Changing a minibinder against a bacterial metal-binding protein

The target was a bacterial metal-binding protein.

Target sequence: MSNRRQTMQHNARNVFPLKNSRKEKDAVEAIRELGKKYNINEITPLSTTDICVARWVRMKCQYGCNKHGKSWCCPPETPAPDKTQAFLNEYKKALLLCATITNGHFYRDNQKKRRIQMNAWKGTVALERHLFLGGYYKAFSLVSENCALCKECSYPDQCKFPADRRPSVESCSIDLFQTLSNIGKPLKIARNVTEEYNCYSIILVE

Starting binder: GLTNDQVIEIYFYLRDEIMDLMIDIDDYDEEDGDKEEYLEDIREYKMLSKARDELKEKYKDNETLVFIFNRYPL

Folding the sequences together gives this model.
Amino acid sequence: MSNRRQTMQHNARNVFPLKNSRKEKDAVEAIRELGKKYNINEITPLSTTDICVARWVRMKCQYGCNKHGKSWCCPPETPAPDKTQAFLNEYKKALLLCATITNGHFYRDNQKKRRIQMNAWKGTVALERHLFLGGYYKAFSLVSENCALCKECSYPDQCKFPADRRPSVESCSIDLFQTLSNIGKPLKIARNVTEEYNCYSIILVE
Amino acid sequence: GLTNDQVIEIYFYLRDEIMDLMIDIDDYDEEDGDKEEYLEDIREYKMLSKARDELKEKYKDNETLVFIFNRYPL
Repeated sequence: MSNRRQTMQHNARNVFPLKNSRKEKDAVEAIRELGKKYNINEITPLSTTDICVARWVRMKCQYGCNKHGKSWCCPPETPAPDKTQAFLNEYKKALLLCATITNGHFYRDNQKKRRIQMNAWKGTVALERHLFLGGYYKAFSLVSENCALCKECSYPDQCKFPADRRPSVESCSIDLFQTLSNIGKPLKIARNVTEEYNCYSIILVE
Repeated sequence: GLTNDQVIEIYFYLRDEIMDLMIDIDDYDEEDGDKEEYLEDIREYKMLSKARDELKEKYKDNETLVFIFNRYPL
């Protein structure tokens, strides 16, 4: 019977946190300073009931994105809407991370785009890791952009970064516009050419 | 000996550096890239990977550390 994996899970740095509002406030405060290192300029507590899963988002990926079926982190490899909803139901609390990108070249220069995507991923996963080490053993990130850990994804061959890849919010069929509206932060639709864009990641906490 | 917190700090330092090197190595362009820097990145990647492997071997019987290593493997 000696199951050392169960013992290790129960003893690792008290990774089973207390469930109260004070713990949530402490978790948000603990990551705000770290987030500034990664240009994450806003962190907002989010109830998982505010996160909107919508089938139309999946259709947009399938019939509107050239990466469909070509990446480990894009549909059909990412969960379908029903599976995303079941996954979200295992959580009650999340964090919405906002990073503002100040250079519109992000969408015009693929090499700079990849580097910006990598920095956003790095920040989100660093905060996830911080939460895990602080006791939130289920902490899991949905990142703001498609995976850019490789210049070209090895899909369907073995992923070079299987432990570090993360699906994006939209690749999991989450409607970000509706989610932001649900919490009173409607996404600003750019009506003029600005070089500032807001990118949103979600960390599922507990 | 080192505390668990100290080992964890070292592990994630090595892991973060190795990840940055893997990304830079993957980003190398044979036509336009700096070959000398690329070869140095490979050498450093091998050195840090060996250091990470030695750290994991040294603490392989520490159940708390192994749990963390398996959650964030590299």

All structures and outcomes here were computed predictions, and none was measured in a laboratory.

The first variant, F67L+Y72T, altered the binder's third helix. F67 had packed against target A12, V15 and F132, while Y72 lay on target R129 and F132 and hydrogen-bonded to E128. The pair was predicted to weaken binding, so the starting binder remained the working design. L67 reached target F16 instead, and T72 found no steady partner. Losing both rings probably left target F132 poorly covered.

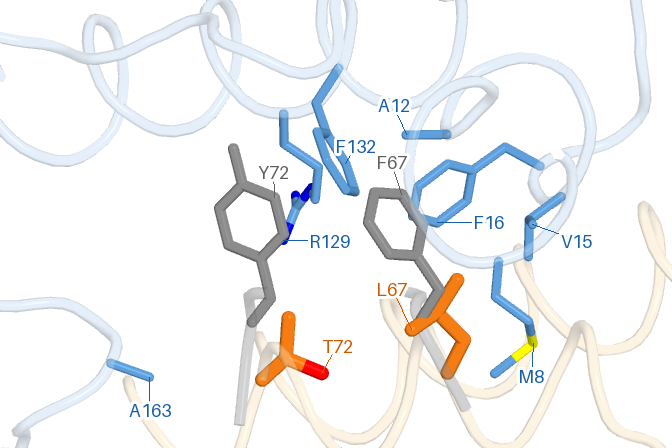
F67L+Y72T near target V15, F16 and F132, with old side chains gray, new ones orange and target residues blue. These views use one predicted model apiece and draw its polar contacts as dashes; only those that persist from model to model count as bonds in the text.

R15N+Y72I replaced the same tyrosine along with binder R15, which had formed a salt bridge with target D164. Predicted affinity decreased. The binder shifted, N15 made only a hydrogen bond to D164, and I72 just grazed target F132. Either the lost charge pairing or the lost ring could have been responsible.

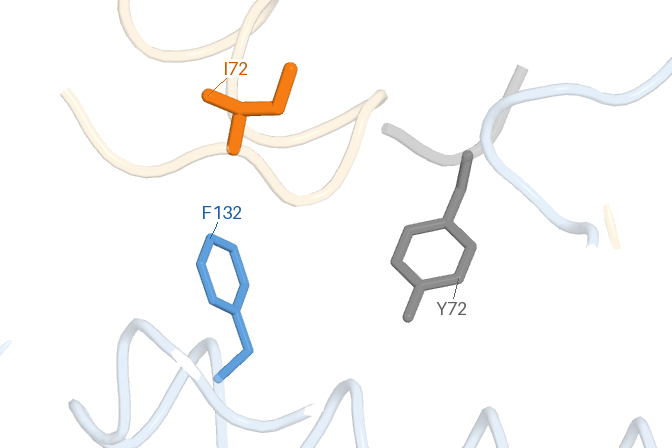
Y72I beside target F132, with the old binder laid onto the new pose.

F67Q+Y72F put a polar amide where F67 had touched target A12, V15 and F132, and removed the tyrosine hydroxyl near target E128. Binding was predicted to weaken. F72 kept its packing on target R129 and F132 without the hydrogen bond, while Q67 had no lasting contact. Glutamine probably suited this hydrophobic patch poorly.

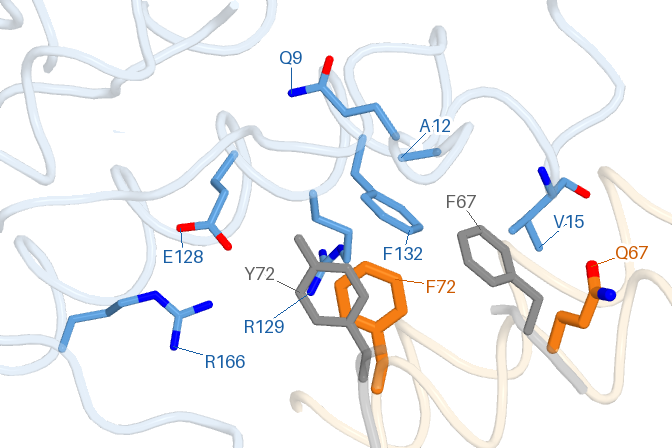
F67Q+Y72F near target V15, E128, R129 and F132.

M19R+R71K changed two helices. Binder M19 had packed on target W121, F161 and D164. R71 had touched target F132, paired with E128 and hydrogen-bonded to the A139 backbone, but sat near the like-charged R166. This combination was predicted to strengthen binding and became the working design. R19 packed on target W121 and D164, despite the nearby positive K122, and K71 kept only the F132 contact. Arginine's flat, charged tip can lie favorably against tryptophan, and lysine may have eased repulsion from R166, but neither change was tested alone.

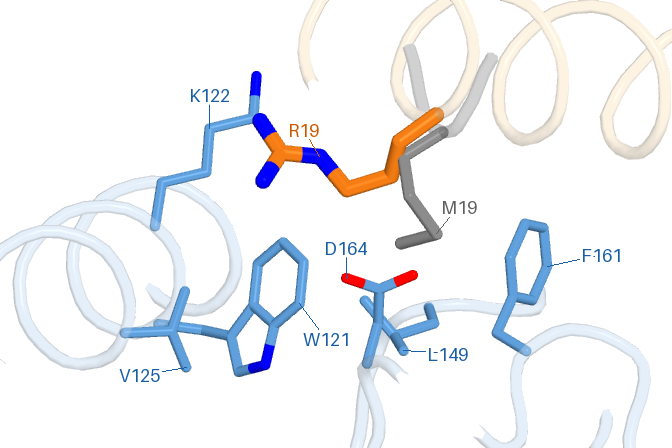
M19R among target W121, K122, F161 and D164.

Next came R19K+Y45K+T64I+F67Y. Binder R19 had rested on target W121 and D164, Y45 had no steady contact, T64 brushed target V15, and F67 packed on target M8, A12, V15 and F132. Predicted affinity fell sharply. In a shifted pose, K19 left W121 for F161 and a salt bridge with D164, Y67 only skimmed V15 and F132, and neither K45 nor I64 engaged the target. Poorer packing at two aromatic sites may have outweighed the new bridge.

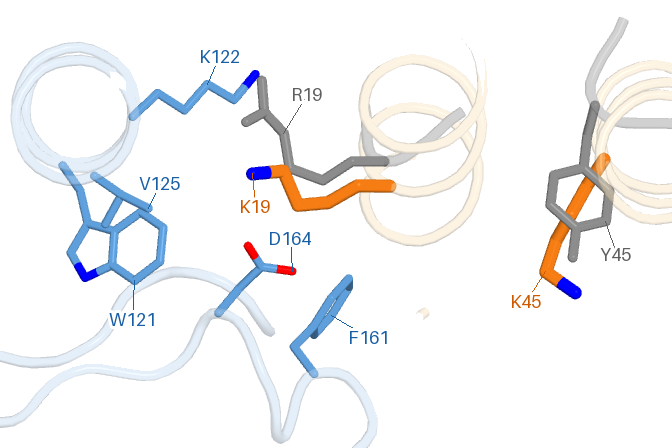
R19K+Y45K, with target W121, F161 and D164 drawn.

In T64I+P73K, the binder lost a threonine lightly touching target V15 and a proline packed on target A163. Predicted affinity was essentially unchanged, and the working design was kept. Both new side chains met those partners only faintly. Binder Y72 lost its hydrogen bond to target E128, suggesting that this bond was dispensable.

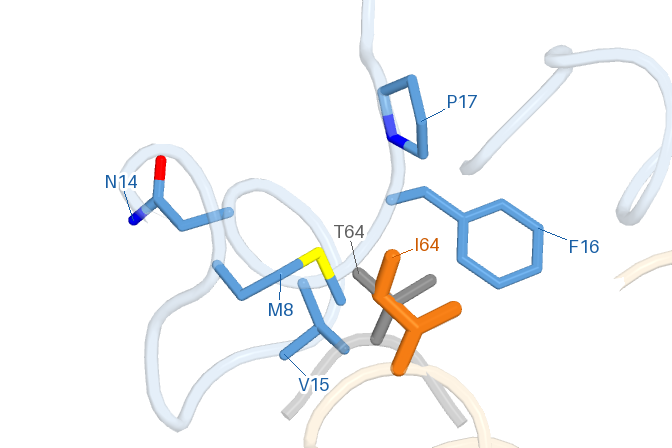
T64I beside target N14, V15 and F16.

F12H+R19K+I68S+Y72A replaced four packing residues. Binder F12 had covered target R129 and L133, R19 had met W121 and D164, I68 had touched L133, and Y72 had lain on R129 and F132. The changes were predicted to weaken binding greatly. No reliable pose emerged, so new contacts could not be assigned. Too much hydrophobic surface was probably removed at once.

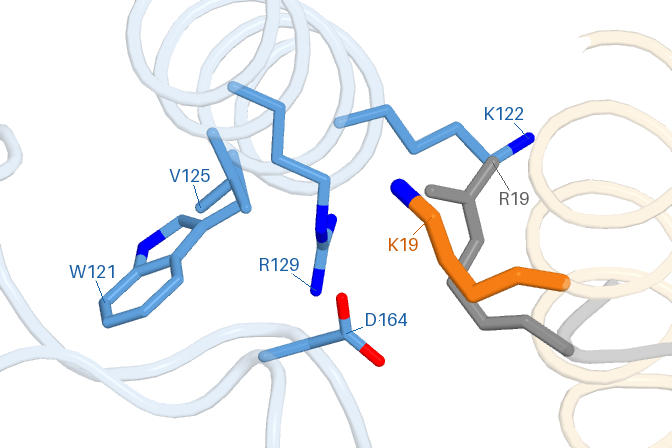
R19K with target W121, K122 and D164.

E9D+R19V+E40S+K71L changed two binder glutamates without steady target contacts, R19 on target W121 and D164, and K71 on target F132. A large decrease in affinity was predicted. D9 and S40 stayed unengaged and L71 still packed on F132, but V19 contacted only target F161. Valine was probably too short to reach W121, although the other changes may have contributed.

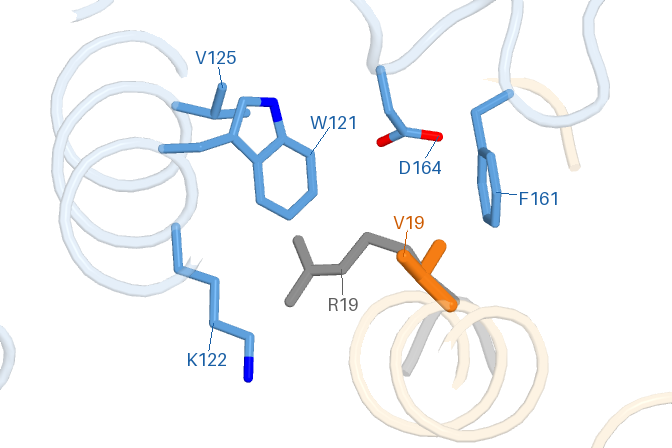
R19V near target W121, F161 and D164.

R15F+D20Y+M22L+Y72F altered binder R15 and D20, salt-bridged to target D164 and K122 respectively, M22 on target F161, and Y72 on target R129 and F132. Predicted binding became much weaker. The binder moved, Y20 packed on target W121 and K122, and F72 held its packing, while F15 and L22 made only glancing contact with R129 and F161. The added rings apparently could not replace the two original salt bridges.

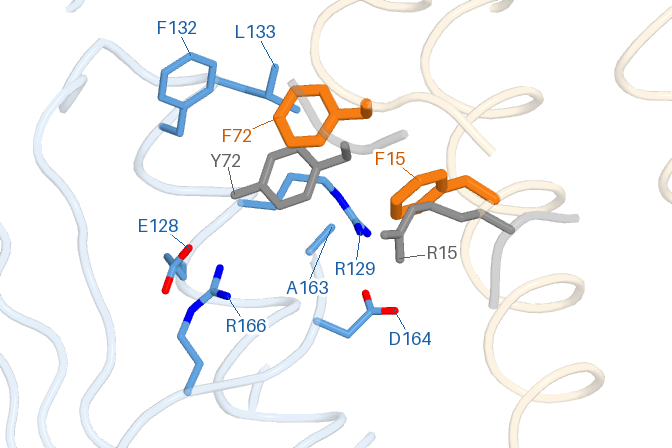
R15F+Y72F near target R129, F132 and D164.

R19K+D41N+T64I+P73Y involved binder R19 on target W121 and D164, D41 with no steady partner, T64 at the edge of target V15, and P73 on target A163. Affinity was predicted to decrease. As the pose shifted, Y73 packed on target P162 and A163, while N41 and I64 made no stable contact. K19 again bridged to D164 and packed on F161 rather than W121, hinting that positive charge alone was insufficient here.

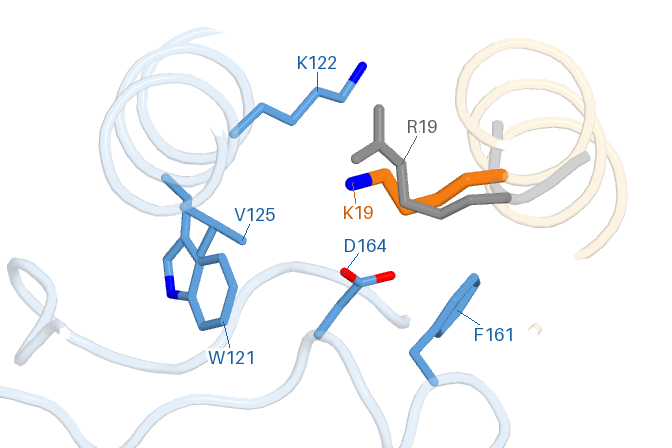
R19K among target W121, V125, F161 and D164.

D26W+D27G+I68M+L74F removed two binder acids, D26 paired with target K160 and D27 paired with target R114 and packed on K151. I68 had rested on target L133, and L74 had brushed target D164. This set was predicted to weaken binding. In a new pose, W26 packed on target K160 and F161, and F74 on F161, while G27 and M68 made only faint contacts. This positively charged patch probably preferred acids to extra bulk.

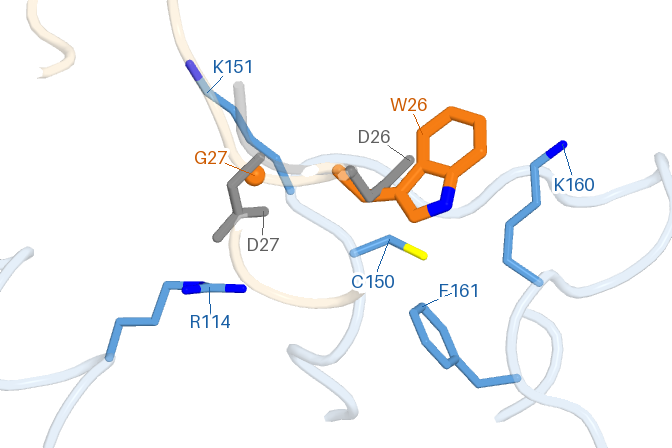
D26W+D27G near target R114, K151, K160 and F161.

D41N+A51P+T64I+P73K combined changes at two second-helix positions lacking steady target contacts with changes at T64, which grazed target V15, and P73, which packed on target A163. Predicted affinity increased, making this the working design. The pose shifted and I64 now packed on V15, while K73 only brushed A163. Because T64I+P73K alone had been neutral, the gain appeared to need D41N, A51P or both. Neither engaged the target, so the contacts did not explain their role. Proline tends to bend helices and might have repositioned the binder.

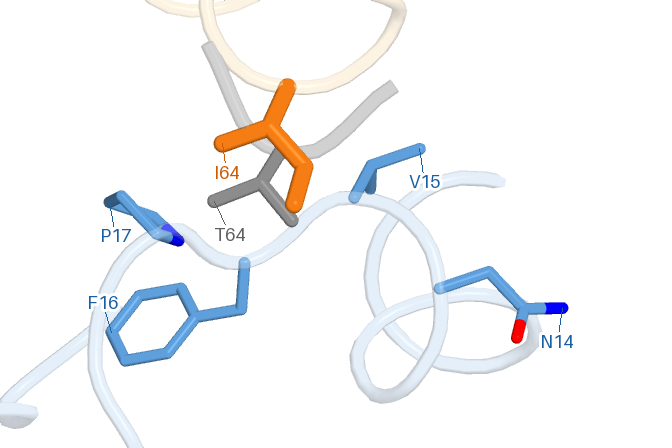
T64I next to target N14, V15, F16 and P17.

F12L+R19G+D27F+F67Q replaced binder F12 on target R129 and L133, R19 on W121, D27 on R114 and K151, and F67 on F132. Weaker binding was predicted. With the binder displaced, L12 retained only R129, G19 scarcely met target F161, and Q67 lacked a partner. F27 packed on target R114, C150 and K151, which probably did not offset the lost salt bridge and the reduced packing elsewhere.

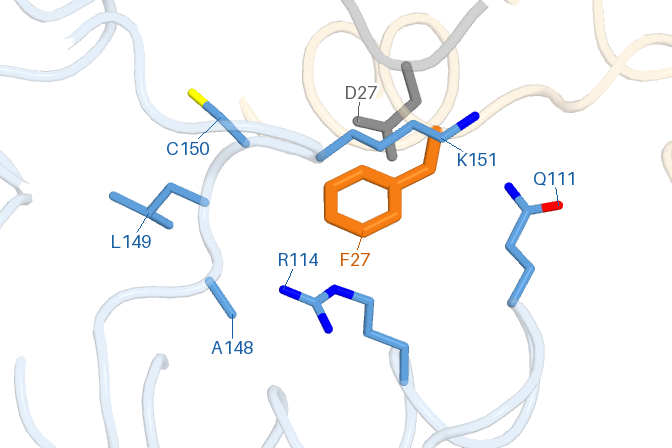
D27F beside target R114, C150 and K151.

R19V+I64T shortened the binder arginine on target W121 and restored threonine where isoleucine had packed on target V15. Predicted affinity went down. The pose changed, leaving V19 in slight contact with target F161 and D164, and T64 with target N14. Both packing contacts were gone, and either loss could have mattered.

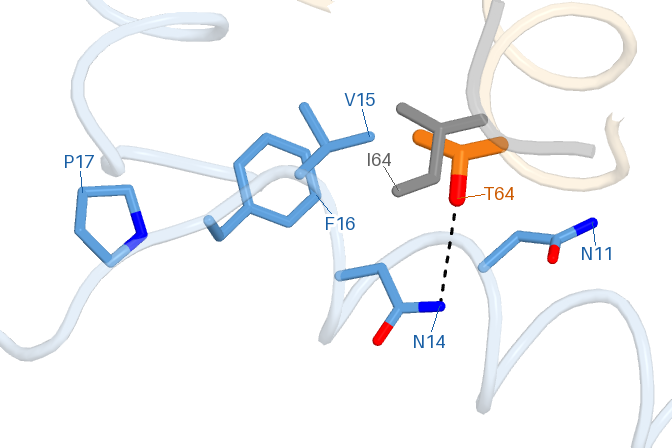
I64T near target N14 and V15.

D5E+R15F+D16P+L74S changed binder D5, which had no steady partner, R15 and D16, bridged to target D164 and R129 respectively, and L74, which brushed D164. Binding was predicted to weaken substantially. The binder shifted, F15 packed on R129, E5 grazed target L18, and P16 and S74 had no stable contacts. Binder R19 left target W121, and D20 lost its bridge to target K122. Besides the lost charges, proline may have distorted the main contact helix.

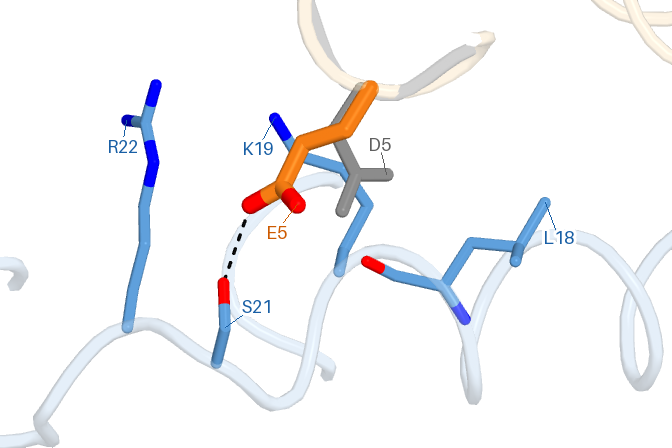
D5E near target L18 and K19, with the old binder laid onto the new pose.

The best design overall carried M19R+D41N+A51P+T64I+R71K+P73K. It had a confidently modelled interface and was predicted to bind far more strongly than the starting binder.

Final binder: GLTNDQVIEIYFYLRDEIRDLMIDIDDYDEEDGDKEEYLENIREYKMLSKPRDELKEKYKDNEILVFIFNKYKL

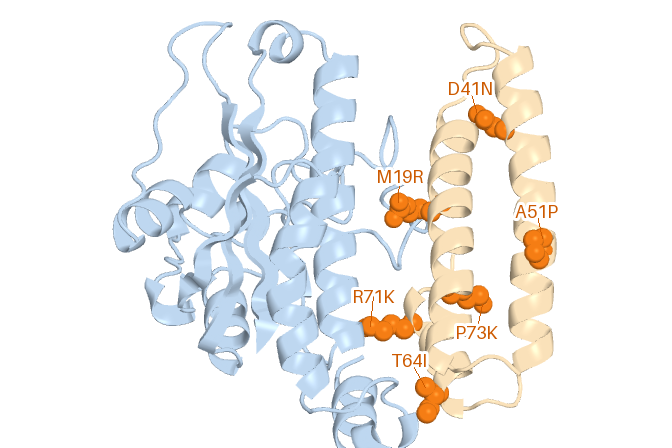
The whole final complex, with the target pale blue, the binder pale orange and side chains that differ from the start as orange spheres.

Changes always came in groups, so preferences at single positions remained inferences. Along the binder's first helix, the predictions favored acids at 16, 20, 26 and 27, facing target R129, K122, K160 and R114 respectively, and arginines at 15 and 19, facing target D164 and W121. They also favored keeping hydrophobic I8 and F12 on target L133, and M22 and I23 on target F161. In the third helix, the preferred arrangement put F67, K71 and Y72 around target F132, with I64 on target V15 in the presence of N41 and P51. The predictions argued against lysine or short side chains at 19, giving up the rings at 12, 67 and 72, trading salt bridges for aromatic bulk, and placing proline within the first helix.